Editing a nanobody against a bacterial DUF4351 protein

The target is a bacterial DUF4351 domain-containing protein, possibly just one domain of it: MPYLSTIERMAIKRGFEKGRSEGRSEGRSEGQALGQAELLARILRRRFGELPAWAERRLAQATSVQLEGWTDRVLDAATLEAVFD

The starting binder is a nanobody: QVQLVESGGGVVQTGDSLMLSCTVSGHTLSDIVMGWFRQTPRKQREFVAAIALLAGRAIYGNSVKGRFTVSRDNAKNMVYLRMNSLKPEDTAVYFCAVNRYFSGSYRSPDGYDYWGQGTQVTVSS

Modelled complex:
């Protein structure tokens, strides 16, 4: 099974936490969410294969809080659906 | 090595719609965010829109929000900019660009590593 390495897992978490602390302006927050959503999508694809339309729609519209919560689950969830619960 | 070619520019009237295309070629999946910028003479490049290729998430410049839509077709290696309700102030050379790294501002030209040569859009009164 294609698992993310421990180094990749920690790098993703650190990048997301840094983005939260720095992105207070609306424009910076939107840009940081853009990058965070793309990185999460990359991890999801590695774990679960090609993303279905519903997952893309979720990522495209997510709040920063949702992205953070899904990122916390992406490494341990058993299924794609469980990441987004 | 990433190469970008814009197409679809031209002369249109105020209120018209136009769709620009950006053909993307390269060797890696490190192409994470694609941006559209525009430039008029004597001005720096202005951010228009950006899209994350896997997530499909987009952001827009304030002057085009609600009028422009960025999209992609990953199977064809294409990114599009659909421009509705065009105004004379939208007249510019439009560039597509790639930001390959999870760093920097996606709204700034400095975050983008590869650029197309641009396509002219002219909106007549």
């Amino acid at each position: 099974m294609p698992y993310l390495s421990t180094i990749e897992r920690m790098a993703i978490k650190r990048g997301f936490e840094k983005g939260r602390s720095e992105g207070r302006s609306e424009g910076r927050s939107e840009g940081q969410a853009l990058g965070q959503a793309e990185l999460l999508a990359r991890i999801l694809r590695r774990r679960f294969g090609e993303l279905p339309a519903w997952a893309e729609r979720r990522l495209a519209q997510a709040t920063s809080v949702q992205l953070e919560g899904w990122t916390d689950r992406v490494l341990d969830a058993a299924t794609l659906e469980a990441v987004f619960d | 090595q990433v190469q970008l070619v814009e197409s679809g520019g031209g002369v249109v009237q105020t209120g018209d719609s136009l769709m620009l295309s950006c053909t993307v070629s390269g060797h890696t999946l490190s192409d994470i965010v694609m941006g559209w910028f525009r430039q008029t003479p004597r001005k720096q490049r202005e951010f228009v829109a950006a899209i994350a290729l896997l997530a499909g998430r987009a952001i827009y410049g304030n002057s085009v929000k609600g009028r422009f839509t960025v999209s992609r077709d990953n199977a064809k290696n294409m990114v599009y900019l659909r421009m509705n309700s065009l105004k004379p102030e939208d007249t510019a050379v439009y560039f597509c660009a790639v930001n390959r790294y999870f760093s920097g501002s996606y709204r700034s030209p400095d975050g983008y590593d590869y650029w197309g040569q641009g396509t002219q859009v002219t909106v007549s009164s």

The site is mostly helical. Numbering each chain sequentially, the target offers Glu30, Gly31, Leu34, Gly35, Glu38, Arg42 and Arg45 along one stretch, and Glu56 through Ala62 along another. The binder's CDR2 loop reaches across both, while CDR1 and CDR3 meet the first. Structures and binding changes alike are computed for each variant, not measured. Each candidate is made from, and compared with, the best design so far: the incumbent.

When you put Ile51Leu and Leu53Val into CDR2, predicted affinity holds. Binder position 51 only grazes target Leu34 either way, and position 53 hydrogen-bonds to target Glu38 through its backbone, which valine does too. The starting design remains the incumbent.

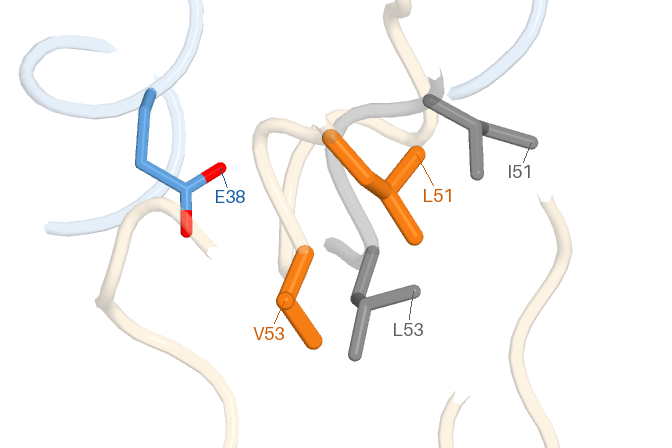
Ile51Leu and Leu53Val near target Glu38, with old side chains gray, new ones orange and target residues blue. In every panel, a dashed line is a polar contact in that particular model; only those that persist from model to model count as bonds in the text.

With Ile32Tyr in CDR1 and Ile59Val in CDR2, binding would be expected to improve. Ile32 rests against target Glu38; tyrosine also reaches target Leu39 and Arg42, hydrogen-bonding to the arginine. Valine keeps the contacts with target Glu30 and Leu34. The tyrosine's reach is a plausible cause, though this pair cannot separate the edits. Both carry forward.

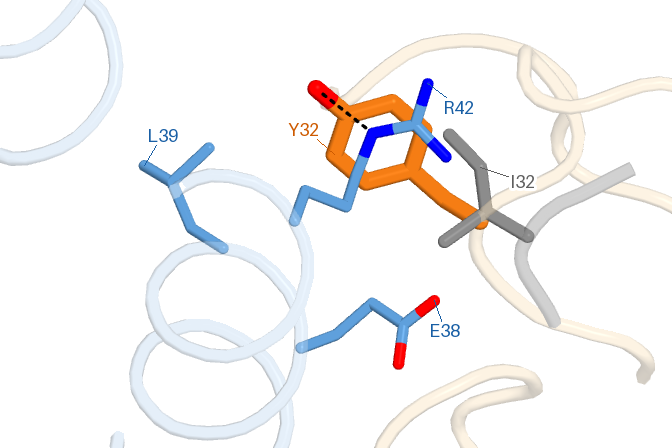
Ile32Tyr with target Glu38, Leu39 and Arg42.

Next is Tyr32Leu. Predicted affinity: worsened. Leucine still touches target Glu38 and Arg42, but loses Leu39 and the hydrogen bond. This suggests that the long ring and its hydroxyl are useful, and Tyr32 stays.

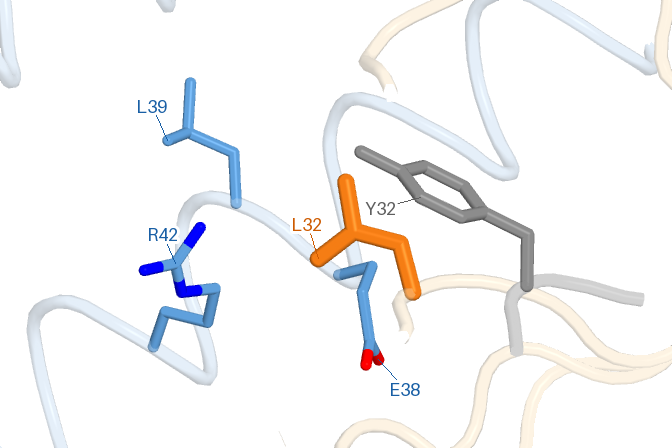
Tyr32Leu with target Glu38, Leu39 and Arg42.

The predicted effect of Ala55Leu in CDR2 is much weaker binding. Leucine keeps alanine's contacts with target Ala37, Glu38 and Leu59 and adds Glu56. Over in CDR1, however, binder Leu29 loses a backbone hydrogen bond to target Arg42, and Tyr32 comes away from target Glu38 and Leu39. The extra bulk may shift how the binder sits. The edit is dropped.

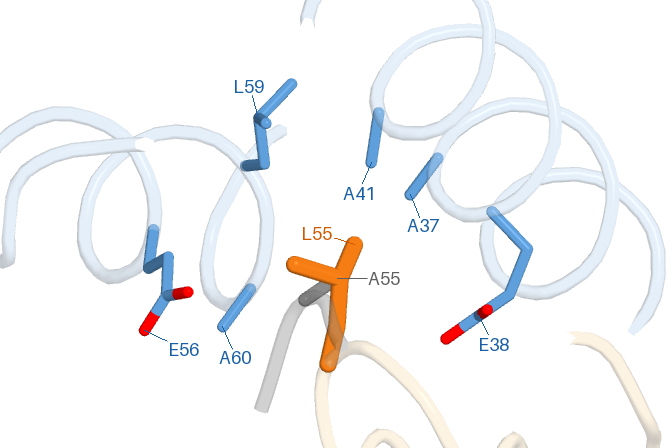
Ala55Leu among target Ala37, Glu38, Glu56 and Leu59.

When you put Phe102Tyr and Tyr106Asn into CDR3, predicted affinity falls. Position 102 trades target Gly15, Gly19 and Gly35 for Leu39 and a hydrogen bond to Arg42. Asn106 bonds to the backbone of target Gly31 but no longer covers Gly35. New hydrogen bonds may not repay the lost packing, though CDR1 also rearranges and neither edit can be singled out. Neither is kept.

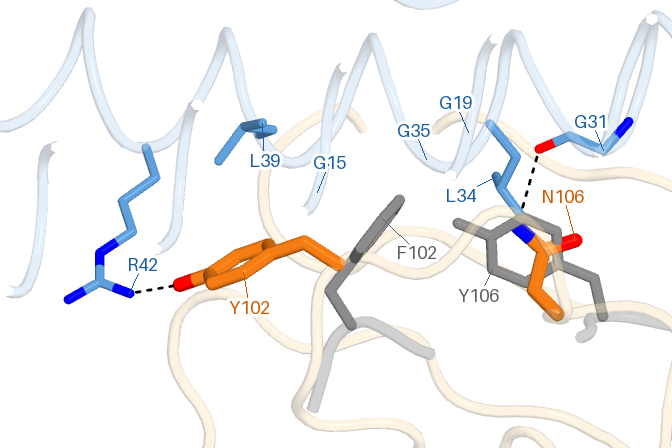
Phe102Tyr and Tyr106Asn with target Gly31, Leu34, Gly35, Leu39 and Arg42.

With Leu54Tyr and Ala55Leu together, binding would be expected to improve. Leu54 lies against target Glu38, Ala41 and Arg42; tyrosine keeps Ala41, extends to Arg45 and hydrogen-bonds to Glu56, bridging the two stretches. Leu55 settles against target Ala37, Ala41, Glu56 and Leu59, and binder Asp31 gains salt bridges to target Arg42 and Arg45. Since Ala55Leu alone fares so poorly, Tyr54 makes the difference in this pairing, perhaps by seating the loop so that leucine fits. This candidate becomes the incumbent.

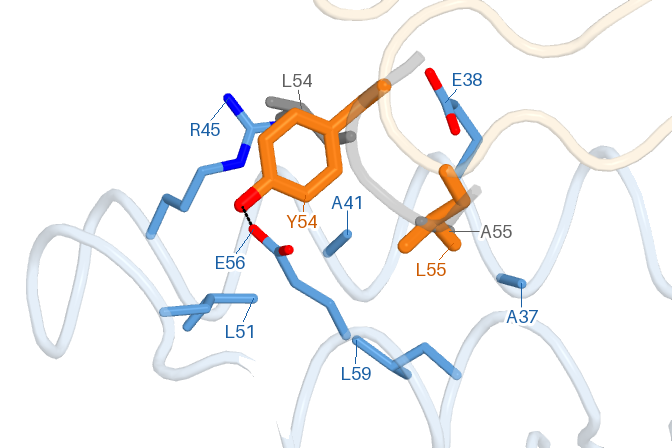
Leu54Tyr and Ala55Leu with target Ala37, Glu38, Ala41, Arg45, Glu56 and Leu59.

Next come Tyr54Thr and Ala58Lys in CDR2. Predicted affinity: much worse. Threonine seems too short to bridge the site and only brushes target Glu38, Arg45 and Glu56. Binder positions 53 and 54 both lose their backbone bonds to Glu38. Position 58 makes little contact before or after, so the missing tyrosine is the likelier cause. The incumbent stands.

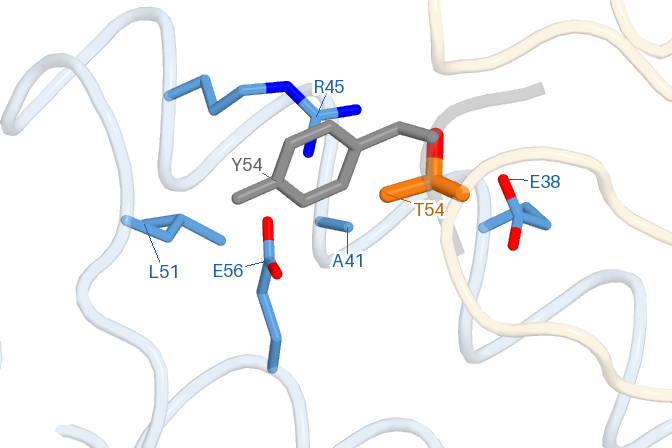
Tyr54Thr with target Glu38, Ala41, Arg45 and Glu56.

The expected effect of Tyr54Leu with Arg57Lys, also in CDR2, is far weaker binding. No reliable bound arrangement emerges, so only the old contacts offer clues. Leucine cannot make Tyr54's bond to target Glu56. Lysine keeps Arg57's charge but lacks the branched tip suited to bonding with the backbone of target Leu59, Ala60 and Ala62. Either loss could matter, and both edits are dropped.

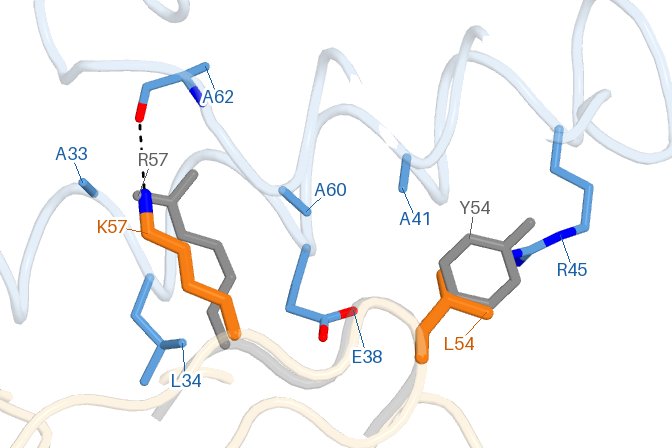
Tyr54Leu and Arg57Lys with target Leu34, Glu38, Arg45, Ala60 and Ala62.

When you put Leu53Lys into CDR2 and Arg100Asn into CDR3, predicted affinity falls sharply. Position 53 loses its backbone bond to target Glu38, and position 100 loses a faint contact with target Arg42. These small changes do not fully explain so large a drop. The incumbent stays.

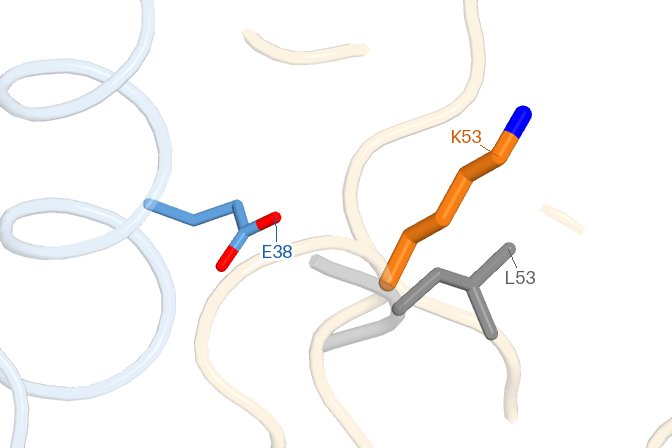
Leu53Lys near target Glu38, with the old binder laid onto the new pose.

With Val59Ile, restoring the starting residue, binding would be expected to improve. Isoleucine keeps target Glu30 and Leu34 and also reaches Gly31. Its extra carbon plausibly fills space that glycine leaves open on the helix. The edit carries forward.

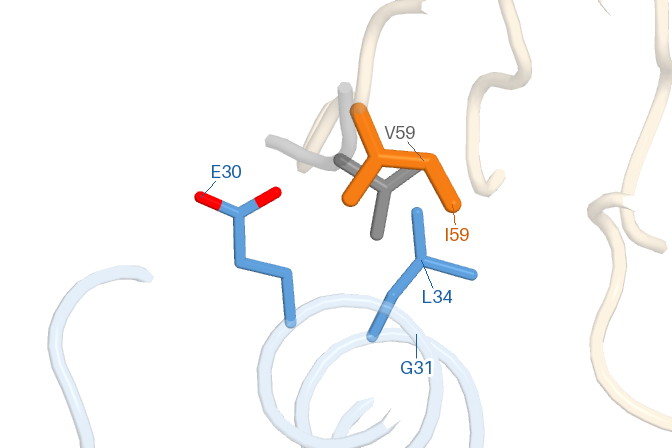
Val59Ile with target Glu30, Gly31 and Leu34.

Next is Ile59Leu. Predicted affinity: maintained. Leucine covers the same three target residues, suggesting that nonpolar bulk matters more here than where the side chain branches. The incumbent keeps isoleucine.

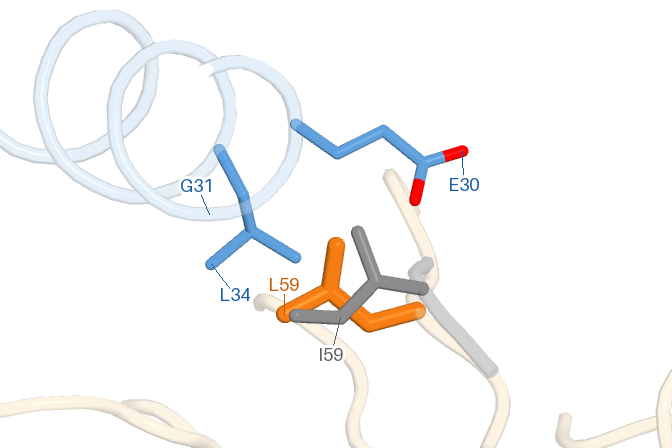
Ile59Leu with target Glu30, Gly31 and Leu34.

The predicted effect of Ile59Asn is weaker binding. Asparagine only skims target Glu30, Gly31 and Leu34, and its polar amide is presumably a poor partner for the leucine. Isoleucine stays.

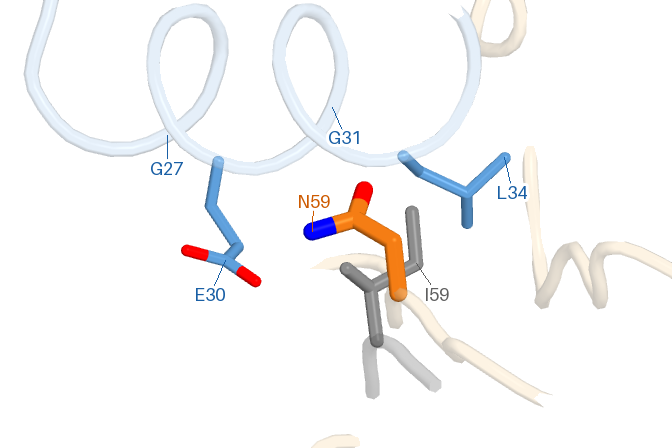
Ile59Asn with target Gly27, Glu30, Gly31 and Leu34.

When you put Tyr106His into CDR3, predicted affinity holds. Histidine remains against target Leu34 and swaps packing on Gly31 and Gly35 for a hydrogen bond to the Gly31 backbone, while binder Ser105 picks up target Arg28. The trade appears even, and the incumbent is unchanged.

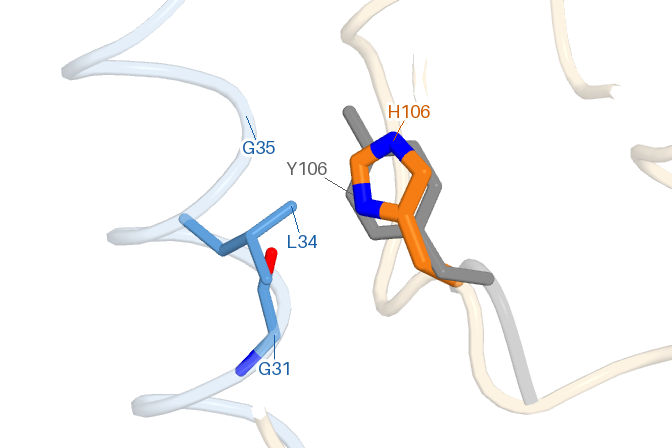
Tyr106His with target Gly31, Leu34 and Gly35.

With Ala52Arg and Tyr54Leu in CDR2, binding is predicted to be badly compromised. The candidate cannot be placed on the target with confidence. Ala52 tucks against target Leu34 and Glu38, where arginine may not fit, but the Tyr54 bridge is removed too, so the cause is unresolved. Neither edit is kept.

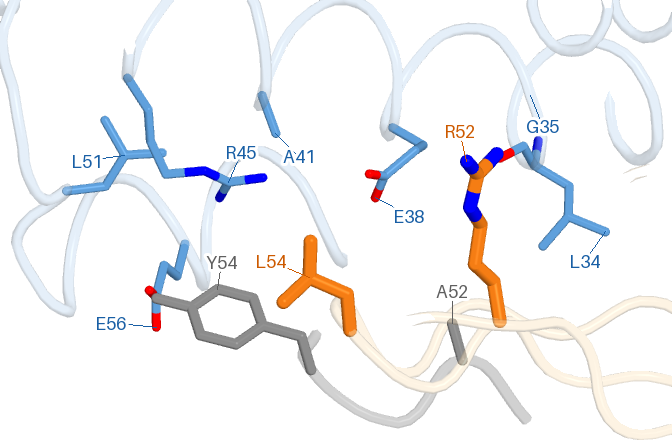
Ala52Arg and Tyr54Leu with target Leu34, Glu38, Arg45 and Glu56.

Next come Asp31Lys in CDR1 and Leu55Arg in CDR2. Predicted affinity: much worse, with no dependable structure of the complex. Lysine puts a positive charge where Asp31 pairs with target Arg42 and Arg45, and arginine puts another where Leu55 meets the nonpolar target residues Ala37, Ala41 and Leu59. Either could be disruptive, and the incumbent stands.

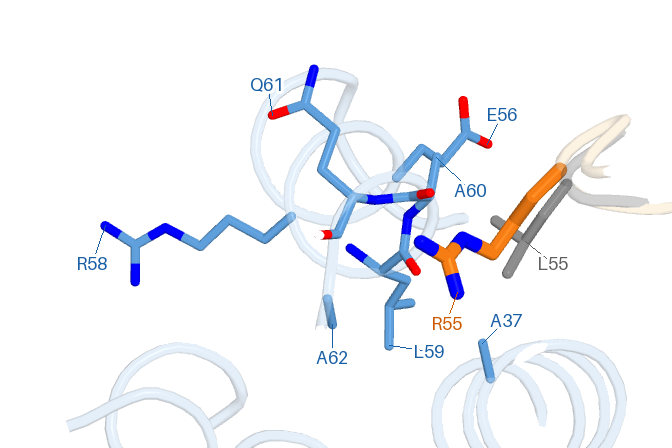
Leu55Arg near target Ala37, Glu56 and Leu59, with the variant laid onto the incumbent's pose.

The modelled effect of Tyr54His with Phe102Trp is far weaker binding. Histidine hydrogen-bonds to target Glu38, Arg45 and Glu56 but gives up tyrosine's packing on Ala41, Arg45 and Glu56. Tryptophan gains target Leu34 while leaving Gly35 and Leu39. Binder Asp31 also loses its salt bridge to target Arg42, and Leu53 its backbone bond to target Glu38. The changed ring sizes may disturb the overall fit, and both edits are dropped.

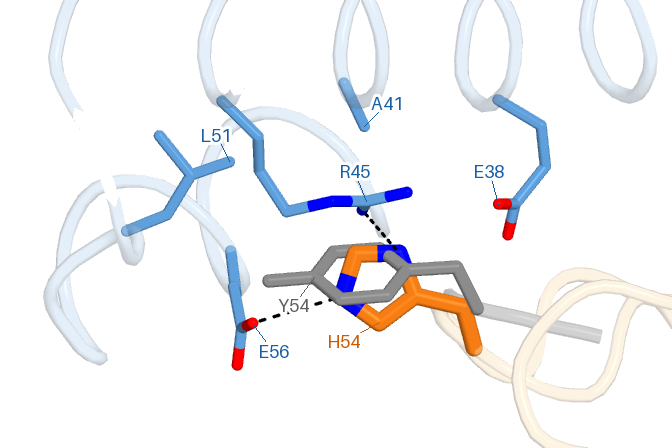
Tyr54His with target Glu38, Ala41, Arg45 and Glu56.

When you put Arg57Phe into CDR2, predicted affinity falls sharply, and no trustworthy pose remains. Arginine lies along target Ala33, Leu34, Ala37 and Ala60 and bonds to the target backbone at Leu59, Ala60 and Ala62, where a helix ends. Phenylalanine offers bulk but no side-chain hydrogen bonds, which probably explains the loss. Arg57 stays.

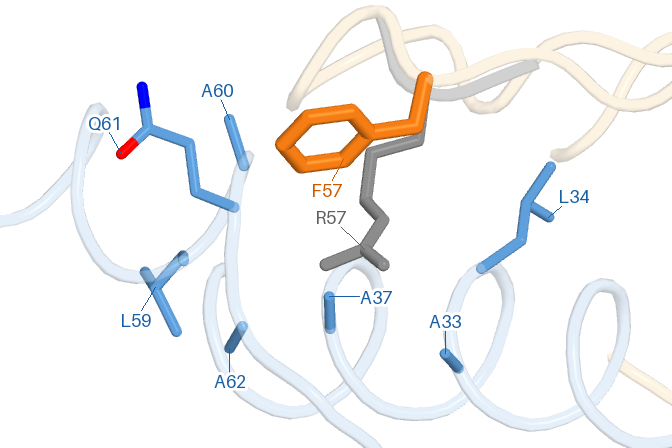
Arg57Phe near target Leu34, Leu59, Ala60 and Ala62, with the variant laid onto the incumbent's pose.

The best design carries Ile32Tyr, Leu54Tyr and Ala55Leu. Its modelled interface is confident, and it is predicted to bind far better than the start: QVQLVESGGGVVQTGDSLMLSCTVSGHTLSDYVMGWFRQTPRKQREFVAAIALYLGRAIYGNSVKGRFTVSRDNAKNMVYLRMNSLKPEDTAVYFCAVNRYFSGSYRSPDGYDYWGQGTQVTVSS

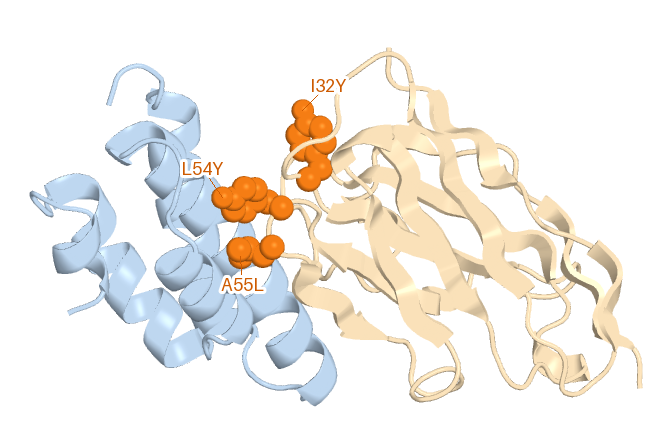
The final complex, with the target pale blue, the binder pale orange and side chains that differ from the start as orange spheres.

The predictions favor a binder anchored by CDR2. Tyr54 spans target Ala41, Arg45 and Glu56, Arg57 bonds to the target backbone at a helix end, and the binder backbone from 53 to 55 holds target Glu38. Leucine at binder position 55 fares well beside Tyr54 and poorly beside Leu54, while position 59 prefers isoleucine or leucine. In CDR1, tyrosine beats leucine at 32, and Asp31 complements target Arg42 and Arg45. In CDR3, Phe102 and either tyrosine or histidine at 106 cover the helix, while Arg107 pairs with target Glu30.

The predictions argue against phenylalanine at binder position 57 and a smaller or polar side chain at 59. Less certainly, because the edits come in pairs, they also discourage replacing Tyr54 or Phe102 and placing positive charges at binder positions 31, 52, 53 or 55.